Side-chain edits in a nanobody designed against a Streptomyces SMI1-KNR4 protein

The target was an SMI1-KNR4 cell-wall protein from an unclassified Streptomyces.

Target sequence: MTDWADAISRMVAAQRQVHGIDHEHLWRHEQPAPPTSRELLGLVETRRGITLDSQYAEFLVHADGWPAFMQDVDLFGTSDLLGEPFDEAVQLLSTLEPEVVDASALDVASLIPIGASRTDIDLFVMPQADGSAPTPVIWLAGLEVERYVSFEEFFQAMIEENLSEAADLRERQ

Starting nanobody, numbered sequentially along the chain: QVQLVESGGGLVQPGRSLRLSCAASGYSGSFLYMAWYRQAPGKQRELVASILLSGRTKYADSVKGRFTISRDNGKNTVYLQMNSLKPEDTAVYYCNVGGPRYWGQGTQVTVSS

A model of the two together, with the target as the first chain:
Amino acid sequence: MTDWADAISRMVAAQRQVHGIDHEHLWRHEQPAPPTSRELLGLVETRRGITLDSQYAEFLVHADGWPAFMQDVDLFGTSDLLGEPFDEAVQLLSTLEPEVVDASALDVASLIPIGASRTDIDLFVMPQADGSAPTPVIWLAGLEVERYVSFEEFFQAMIEENLSEAADLRERQ
Amino acid sequence: QVQLVESGGGLVQPGRSLRLSCAASGYSGSFLYMAWYRQAPGKQRELVASILLSGRTKYADSVKGRFTISRDNGKNTVYLQMNSLKPEDTAVYYCNVGGPRYWGQGTQVTVSS
């Protein structure tokens, strides 16, 4: 069982380091959104005909999305999943080259976008959950950049990327 | 406008080493990832190595143990140290940063006796 309150607190702390030194305002600085309900998650699943990964769904009960989760990449909440950001991400997925789809063994029709860049083509996607094992998070940017074995591993890795951003900004000054 | 400049390619004998570098300009932040791809004549472009902002790396199986990717985030520069070069490594090597929107012009590496 992931302690999401602790994980969120650690990400907030990592982003506070970035914010405190991003004097040129390269990145947006946003708070995690307030929690969603299990009822609203059920509505998302029904309206989209999907099954959300259990770790991602549990995170949403603690924070219903996170704009600027990493640089200009948003982590989707229920309003994004029901709205235009999801539709735009699905459309972007349809542009993947067949060679990329084959090389990463993707079933594009079953991929659920859970995050997207506002200014570039980065996507975080998860295959449709079947309840038998953790669903990977796949980072796509025209091709597979990285793959994380679970949403929890992905979240922890993004904390490390935010800390690295802070270190880099500090070095440039 | 982001510009990528690769350097360090050339003609070398098998077993020798080369170091590629790629400097990105026109961008004031850090790229979440930087990568090297290569394309041999008549073949598809393939990933050689990638490195994330945190330093996490990924390598093609064919180059593991021989090639090392690194980055200098302060200079927005990515490097590829290529040791124990083989004729099969002959290709144009491309620098890539971010999504596929930012590609270098490529630098030729030729490994032959």
């Amino acid at each position: 069982m992931t302690d999401w309150a602790d994980a969120i607190s650690r990400m907030v702390a990592a982003q506070r380091q970035v914010h405190g030194i991003d004097h040129e305002h390269l990145w947006r600085h946003e708070q995690p959104a307030p929690p969603t309900s299990r009822e609203l998650l059920g509505l998302v699943e029904t309206r989209r005909g999907i099954t959300l990964d259990s770790q991602y769904a549990e995170f949403l009960v603690h924070a219903d999305g996170w704009p600027a989760f990493m640089q200009d990449v948003d982590l989707f909440g229920t309003s994004d999943l029901l709205g235009e950001p999801f539709d735009e991400a699905v459309q972007l997925l349809s542009t993947l080259e067949p060679e990329v789809v084959d090389a990463s063994a993707l079933d594009v029709a079953s991929l659920i976008p859970i995050g997207a860049s506002r200014t570039d083509i980065d996507l975080f996607v998860m295959p449709q959950a079947d309840g038998s094992a953790p669903t990977p998070v796949i980072w796509l940017a025209g091709l597979e950049v990285e793959r994380y074995v679970s949403f929890e591993e992905f979240f922890q890795a993004m904390i490390e990327e935010n800390l690295s951003e802070a270190a880099d900004l500090r070095e440039r000054q | 406008q982001v510009q990528l400049v690769e350097s360090g390619g050339g003609l070398v004998q098998p077993g020798r080493s080369l170091r590629l570098s790629c400097a990105a300009s026109g961008y004031s932040g850090s790229f979440l990832y930087m990568a090297w791809y290569r394309q041999a004549p008549g073949k598809q472009r393939e990933l050689v190595a990638s490195i994330l902002l945190s330093g996490r790396t990924k390598y093609a199986d064919s180059v593991k143990g021989r090639f090392t990717i690194s980055r200098d985030n302060g200079k927005n520069t990515v490097y590829l140290q290529m040791n124990s070069l083989k004729p099969e490594d002959t290709a144009v090597y491309y620098c890539n940063v971010g999504g596929p929107r930012y590609w270098g012009q490529g630098t030729q590496v030729t490994v032959s006796s």

All structures and binding changes described here were computational predictions, not experimental observations.

1. The P100G mutant, set against the starting design, was predicted to be a stronger binder. In CDR3, P100 had packed against target I121, whereas glycine formed a backbone-to-backbone hydrogen bond with target A141. Proline lacks an amide hydrogen and restricts the chain, so replacing it may have allowed this pairing. Binder K58 also switched its salt bridge from target E144 to E146. The mutant became the current lead.

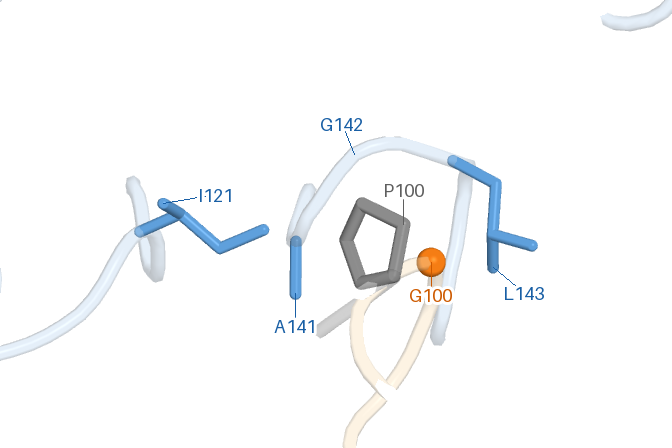
P100G beside target I121, A141, G142 and L143, with the old side chain in gray, the new one in orange and target residues in blue. Each close-up shows one of several predicted models, with close polar atoms joined by dashes; the description keeps to bonds found in a majority of the models.

2. According to the prediction, S28T made the binder no better or worse at holding the target. This CDR1 serine had only grazed target L26, and threonine brushed both E24 and L26. One extra methyl group apparently added little, and the current lead was kept.

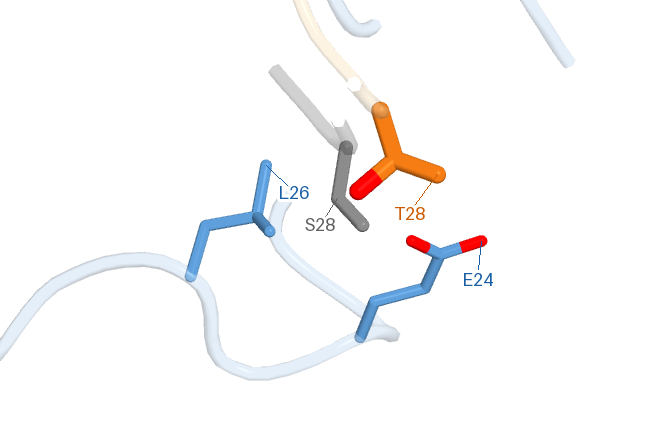
S28T with target E24 and L26.

3. For L32I, the predicted outcome was essentially unchanged affinity. Both leucine and isoleucine at this CDR1 position packed against target M70, Q71 and W139, suggesting that this largely hydrophobic patch accepted either branching pattern. The edit was not carried forward.

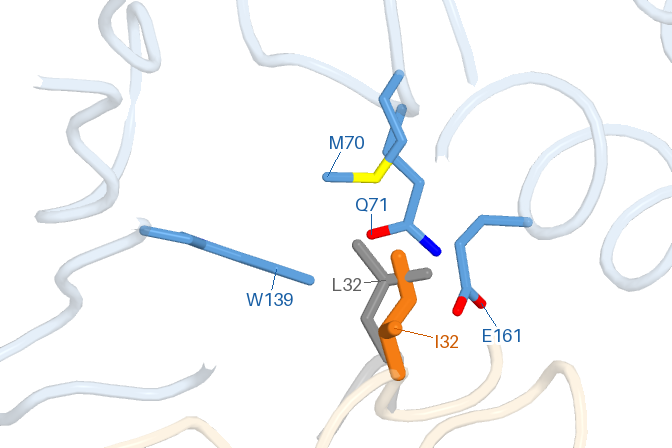
L32I with target M70, Q71, W139 and E161.

4. With S28I and G98Q together, modelled engagement of the target improved. Where serine had scarcely reached target L26, I28 packed against L26 and W27, a suitable setting for a hydrophobic side chain. In CDR3, G98 had grazed target A141, and Q98 made only light contact with Q71 and A141. The new packing offered a plausible explanation, but neither edit was tested alone. Both entered the current lead.

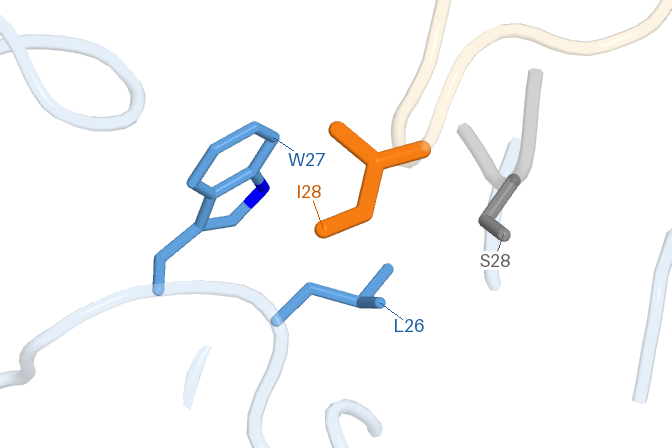
S28I with target L26 and W27.

5. The combination of Y27R and L52N was predicted to reduce affinity sharply. Y27 in CDR1 had hydrogen-bonded to target D120, and L52 in CDR2 had packed against target W139 and E161. The mutant could not be placed reliably on the target, so its contacts were unknown. Putting a polar amide beside the tryptophan may have been costly, but the two effects could not be separated. Both edits were discarded.

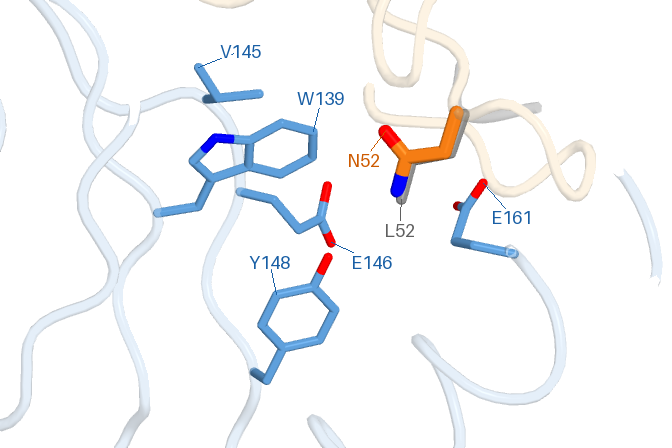
L52N with target W139, V145, E146, Y148 and E161.

6. Compared with the current lead, the L32P mutant was predicted to be a far weaker binder. Proline retained leucine's packing against target Q71 and W139 but lost M70. That small change did not readily explain so large a decline, and proline's constraint on the CDR1 backbone may have mattered more. L32 was retained.

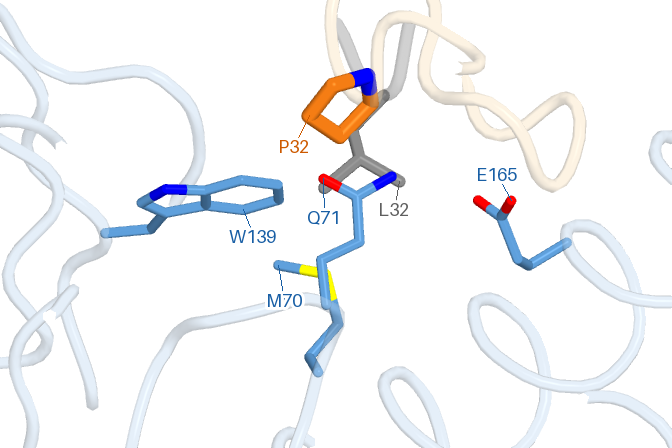
L32P with target M70, Q71, W139 and E165.

7. In the model, G100D made the binder better at holding the target. Aspartate preserved glycine's backbone hydrogen bond with target A141 and added packing against G142 and L143, while neighboring binder R101 gained a salt bridge with target D122. Since aspartate formed no salt bridge with the target itself, the benefit probably came from fuller contact and the positioning of CDR3. This mutant became the current lead.

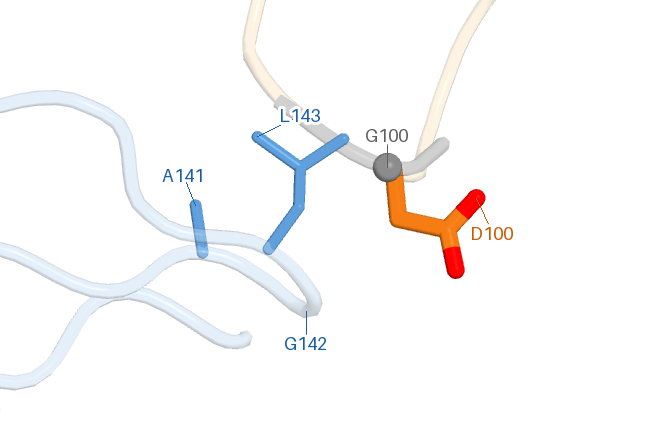
G100D with target A141, G142 and L143.

8. The predicted outcome of R101N was a loss of affinity. The CDR3 arginine had packed against target D120 and I121 and formed salt bridges with D120 and D122. Asparagine still touched I121 and hydrogen-bonded to D120, but both salt bridges disappeared. This acidic loop seemed to favor a long, positively charged partner, and R101 was kept.

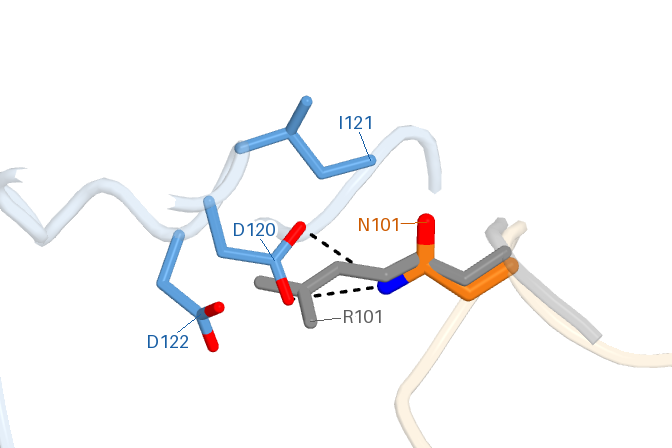
R101N with target D120, I121 and D122.

9. Under the paired CDR2 edits L53T and R56Y, computed target engagement fell far below that of the current lead. L53 had lain against target S164, E165 and D168, whereas the shorter threonine reached only S164. R56 had formed salt bridges with target E146 and E153, packed against E146 and Y148, and hydrogen-bonded to the R147 backbone. Tyrosine contacted only E146, through packing and a hydrogen bond. Lost charge pairing and lost helix packing could both have contributed, and neither edit was adopted.

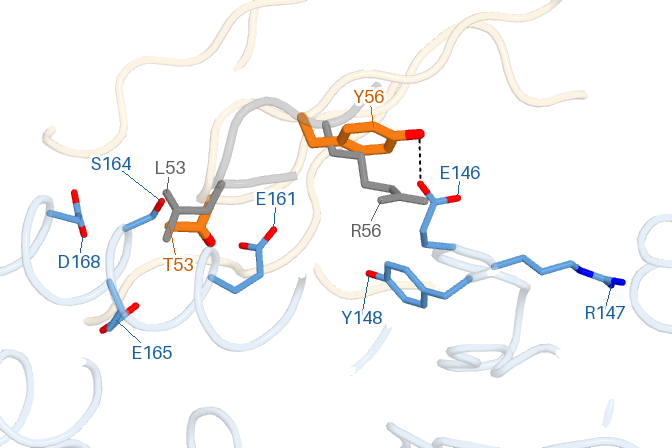
R56Y and L53T with target E146, R147, Y148, E161, S164, E165 and D168.

10. L53F was classed by the prediction as strongly affinity-reducing. Phenylalanine touched the same target residues as leucine, namely S164, E165 and D168. Elsewhere, however, binder S30 lost its hydrogen bonds to target Q71 and D168, and binder N76 lost its bond to target R172. The bulkier ring may have pushed these neighbors out of position, so leucine stayed.

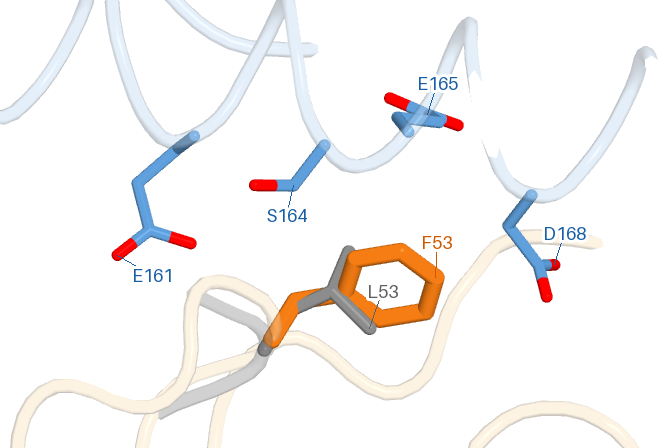
L53F with target E161, S164, E165 and D168.

11. The double mutant carrying L32V and Y33V was predicted to bind about as well as the current lead. At position 32, valine kept target Q71 and W139 but lost M70. At position 33, also in CDR1, it kept target V145 but lost tyrosine's packing against L143. Smaller hydrophobic side chains appeared sufficient here, but offered no advantage and were not adopted.

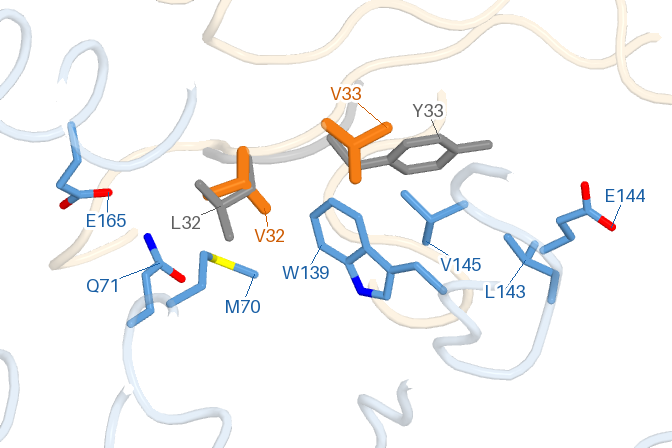
L32V and Y33V with target M70, Q71, W139, L143, E144, V145 and E165.

12. According to the prediction, L32V alone left the binder's hold on the target about the same. Of leucine's target partners M70, Q71 and W139, valine packed against only W139. That contact, shared by leucine, isoleucine and valine, may have sufficed, although the proline mutant showed that it was no guarantee. The result also implied that Y33V had mattered little in the preceding pair. The current lead stood.

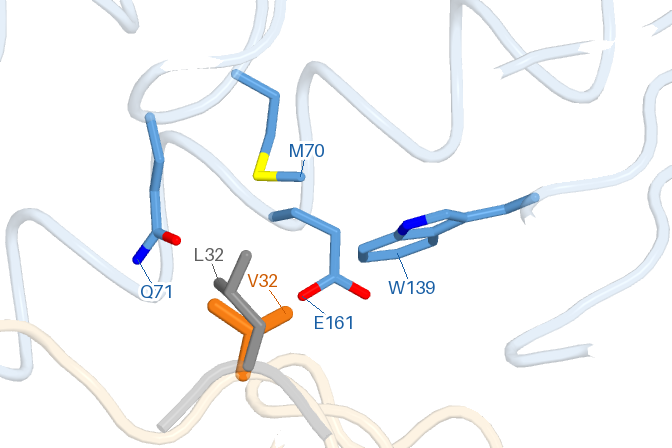
L32V with target M70, Q71, W139 and E161.

13. For S50R combined with L53P, the predicted outcome was a large loss of affinity. In CDR2, S50 had only just reached target V145, while L53 had packed against target S164, E165 and D168. No dependable binding arrangement emerged for the mutant. Arginine may have crowded the interface, or proline may have distorted the loop, but the cause remained unresolved. The pair was dropped.

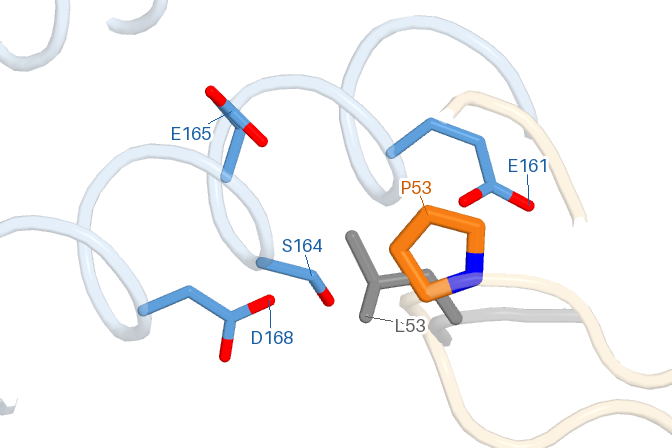
L53P with target E161, S164, E165 and D168.

14. The modelled effect of S50I was a steep reduction in target engagement. Isoleucine turned serine's glancing contact with target V145 into full packing. However, binder Y33 shifted from target L143 to A141, binder S54 lost its packing against target E160, and binder K58 lost its salt bridge with target E146. Binder D72 also came close to the like-charged target E171. The added bulk appeared to unsettle the wider interface, and S50 was retained.

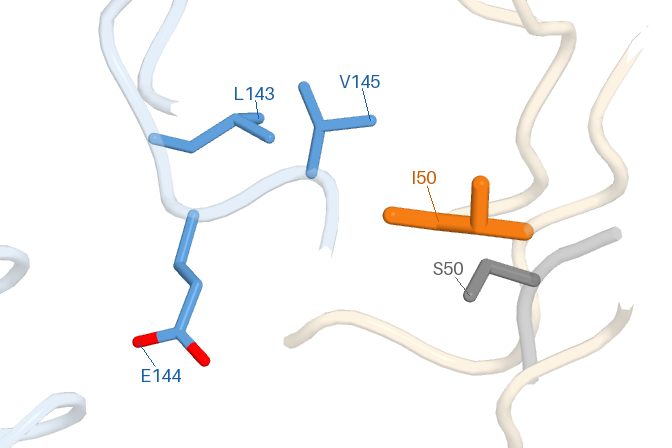
S50I with target L143, E144 and V145.

15. S30Q was predicted to be affinity-reducing. This CDR1 serine had packed against target E165 and hydrogen-bonded to target D168 and, through its backbone, to Q71. Glutamine packed against E165, D168 and L169 and bonded to R172, but gave up both original hydrogen bonds. Its longer reach apparently did not compensate for them, and the edit was set aside.

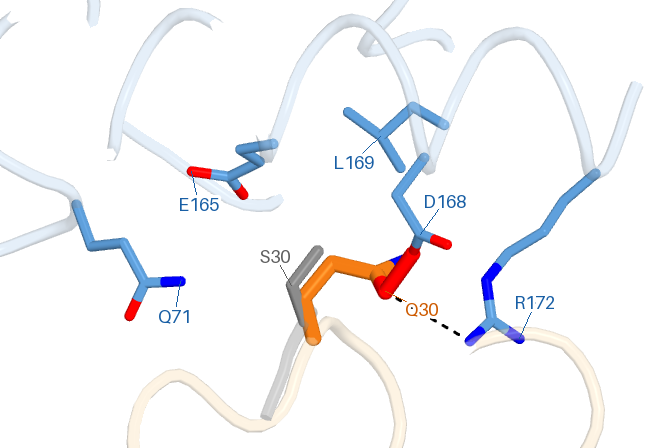
S30Q with target Q71, E165, D168, L169 and R172.

16. Set against the current lead, the L52I mutant was a weaker predicted binder. Leucine had packed against target W139, E146 and E161, whereas isoleucine kept only E161, and adjacent binder L53 lost contact with target D168. Branching closer to the backbone probably suited this site poorly, even at the same size and hydrophobicity. L52 was kept.

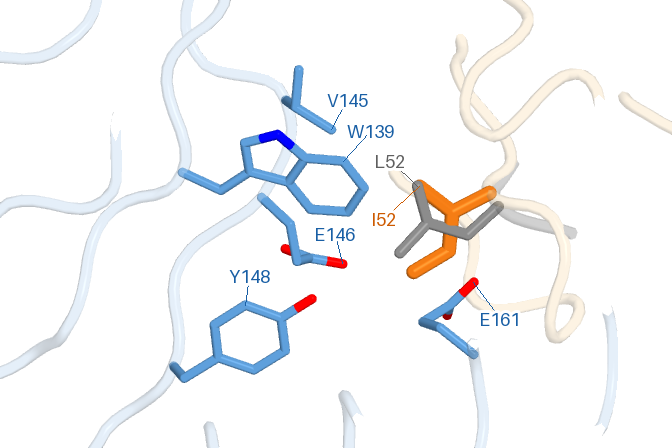
L52I with target W139, V145, E146, Y148 and E161.

The best design overall was mutant 7, which carried S28I, G98Q and P100D, the last reached by way of glycine. It was predicted to bind far better than the starting nanobody, and its interface was modelled with confidence.

Final sequence: QVQLVESGGGLVQPGRSLRLSCAASGYIGSFLYMAWYRQAPGKQRELVASILLSGRTKYADSVKGRFTISRDNGKNTVYLQMNSLKPEDTAVYYCNVQGDRYWGQGTQVTVSS

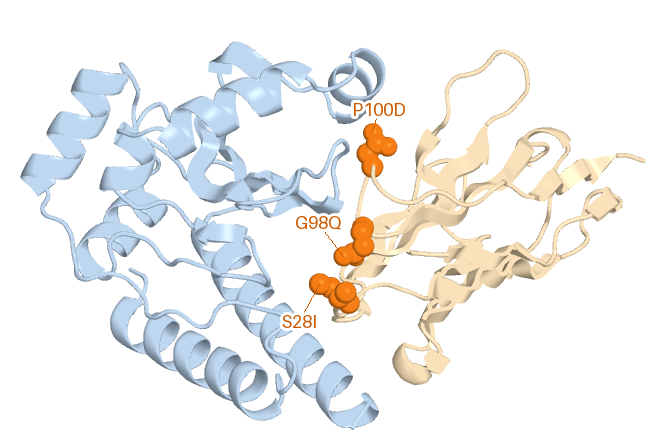
The whole final complex, with the target in pale blue, the binder in pale orange and the side chains that differ from the start as orange spheres.

Taken together, the predictions favored a binder that met this acidic target with well-placed positive charges and closely fitted hydrophobic side chains. Binder R101 paired with target D120 and D122, R56 with E146 and E153, and K58 with E144 and E146, although only R101 was tested alone. Binder position 100 needed a backbone able to bond with target A141, and aspartate did best of the residues tried. Leucine was preferred at binder position 52, against target W139, and at 53, against the helix bearing S164, E165 and D168. Serine suited binder positions 30 and 50, while position 32 accepted leucine, isoleucine or valine. Binder I28 and Q98 were favored as a pair. The predictions argued against proline at 32 or 100, extra bulk at 30, 50 or 53, isoleucine at 52, and removal of the positive charge at 101.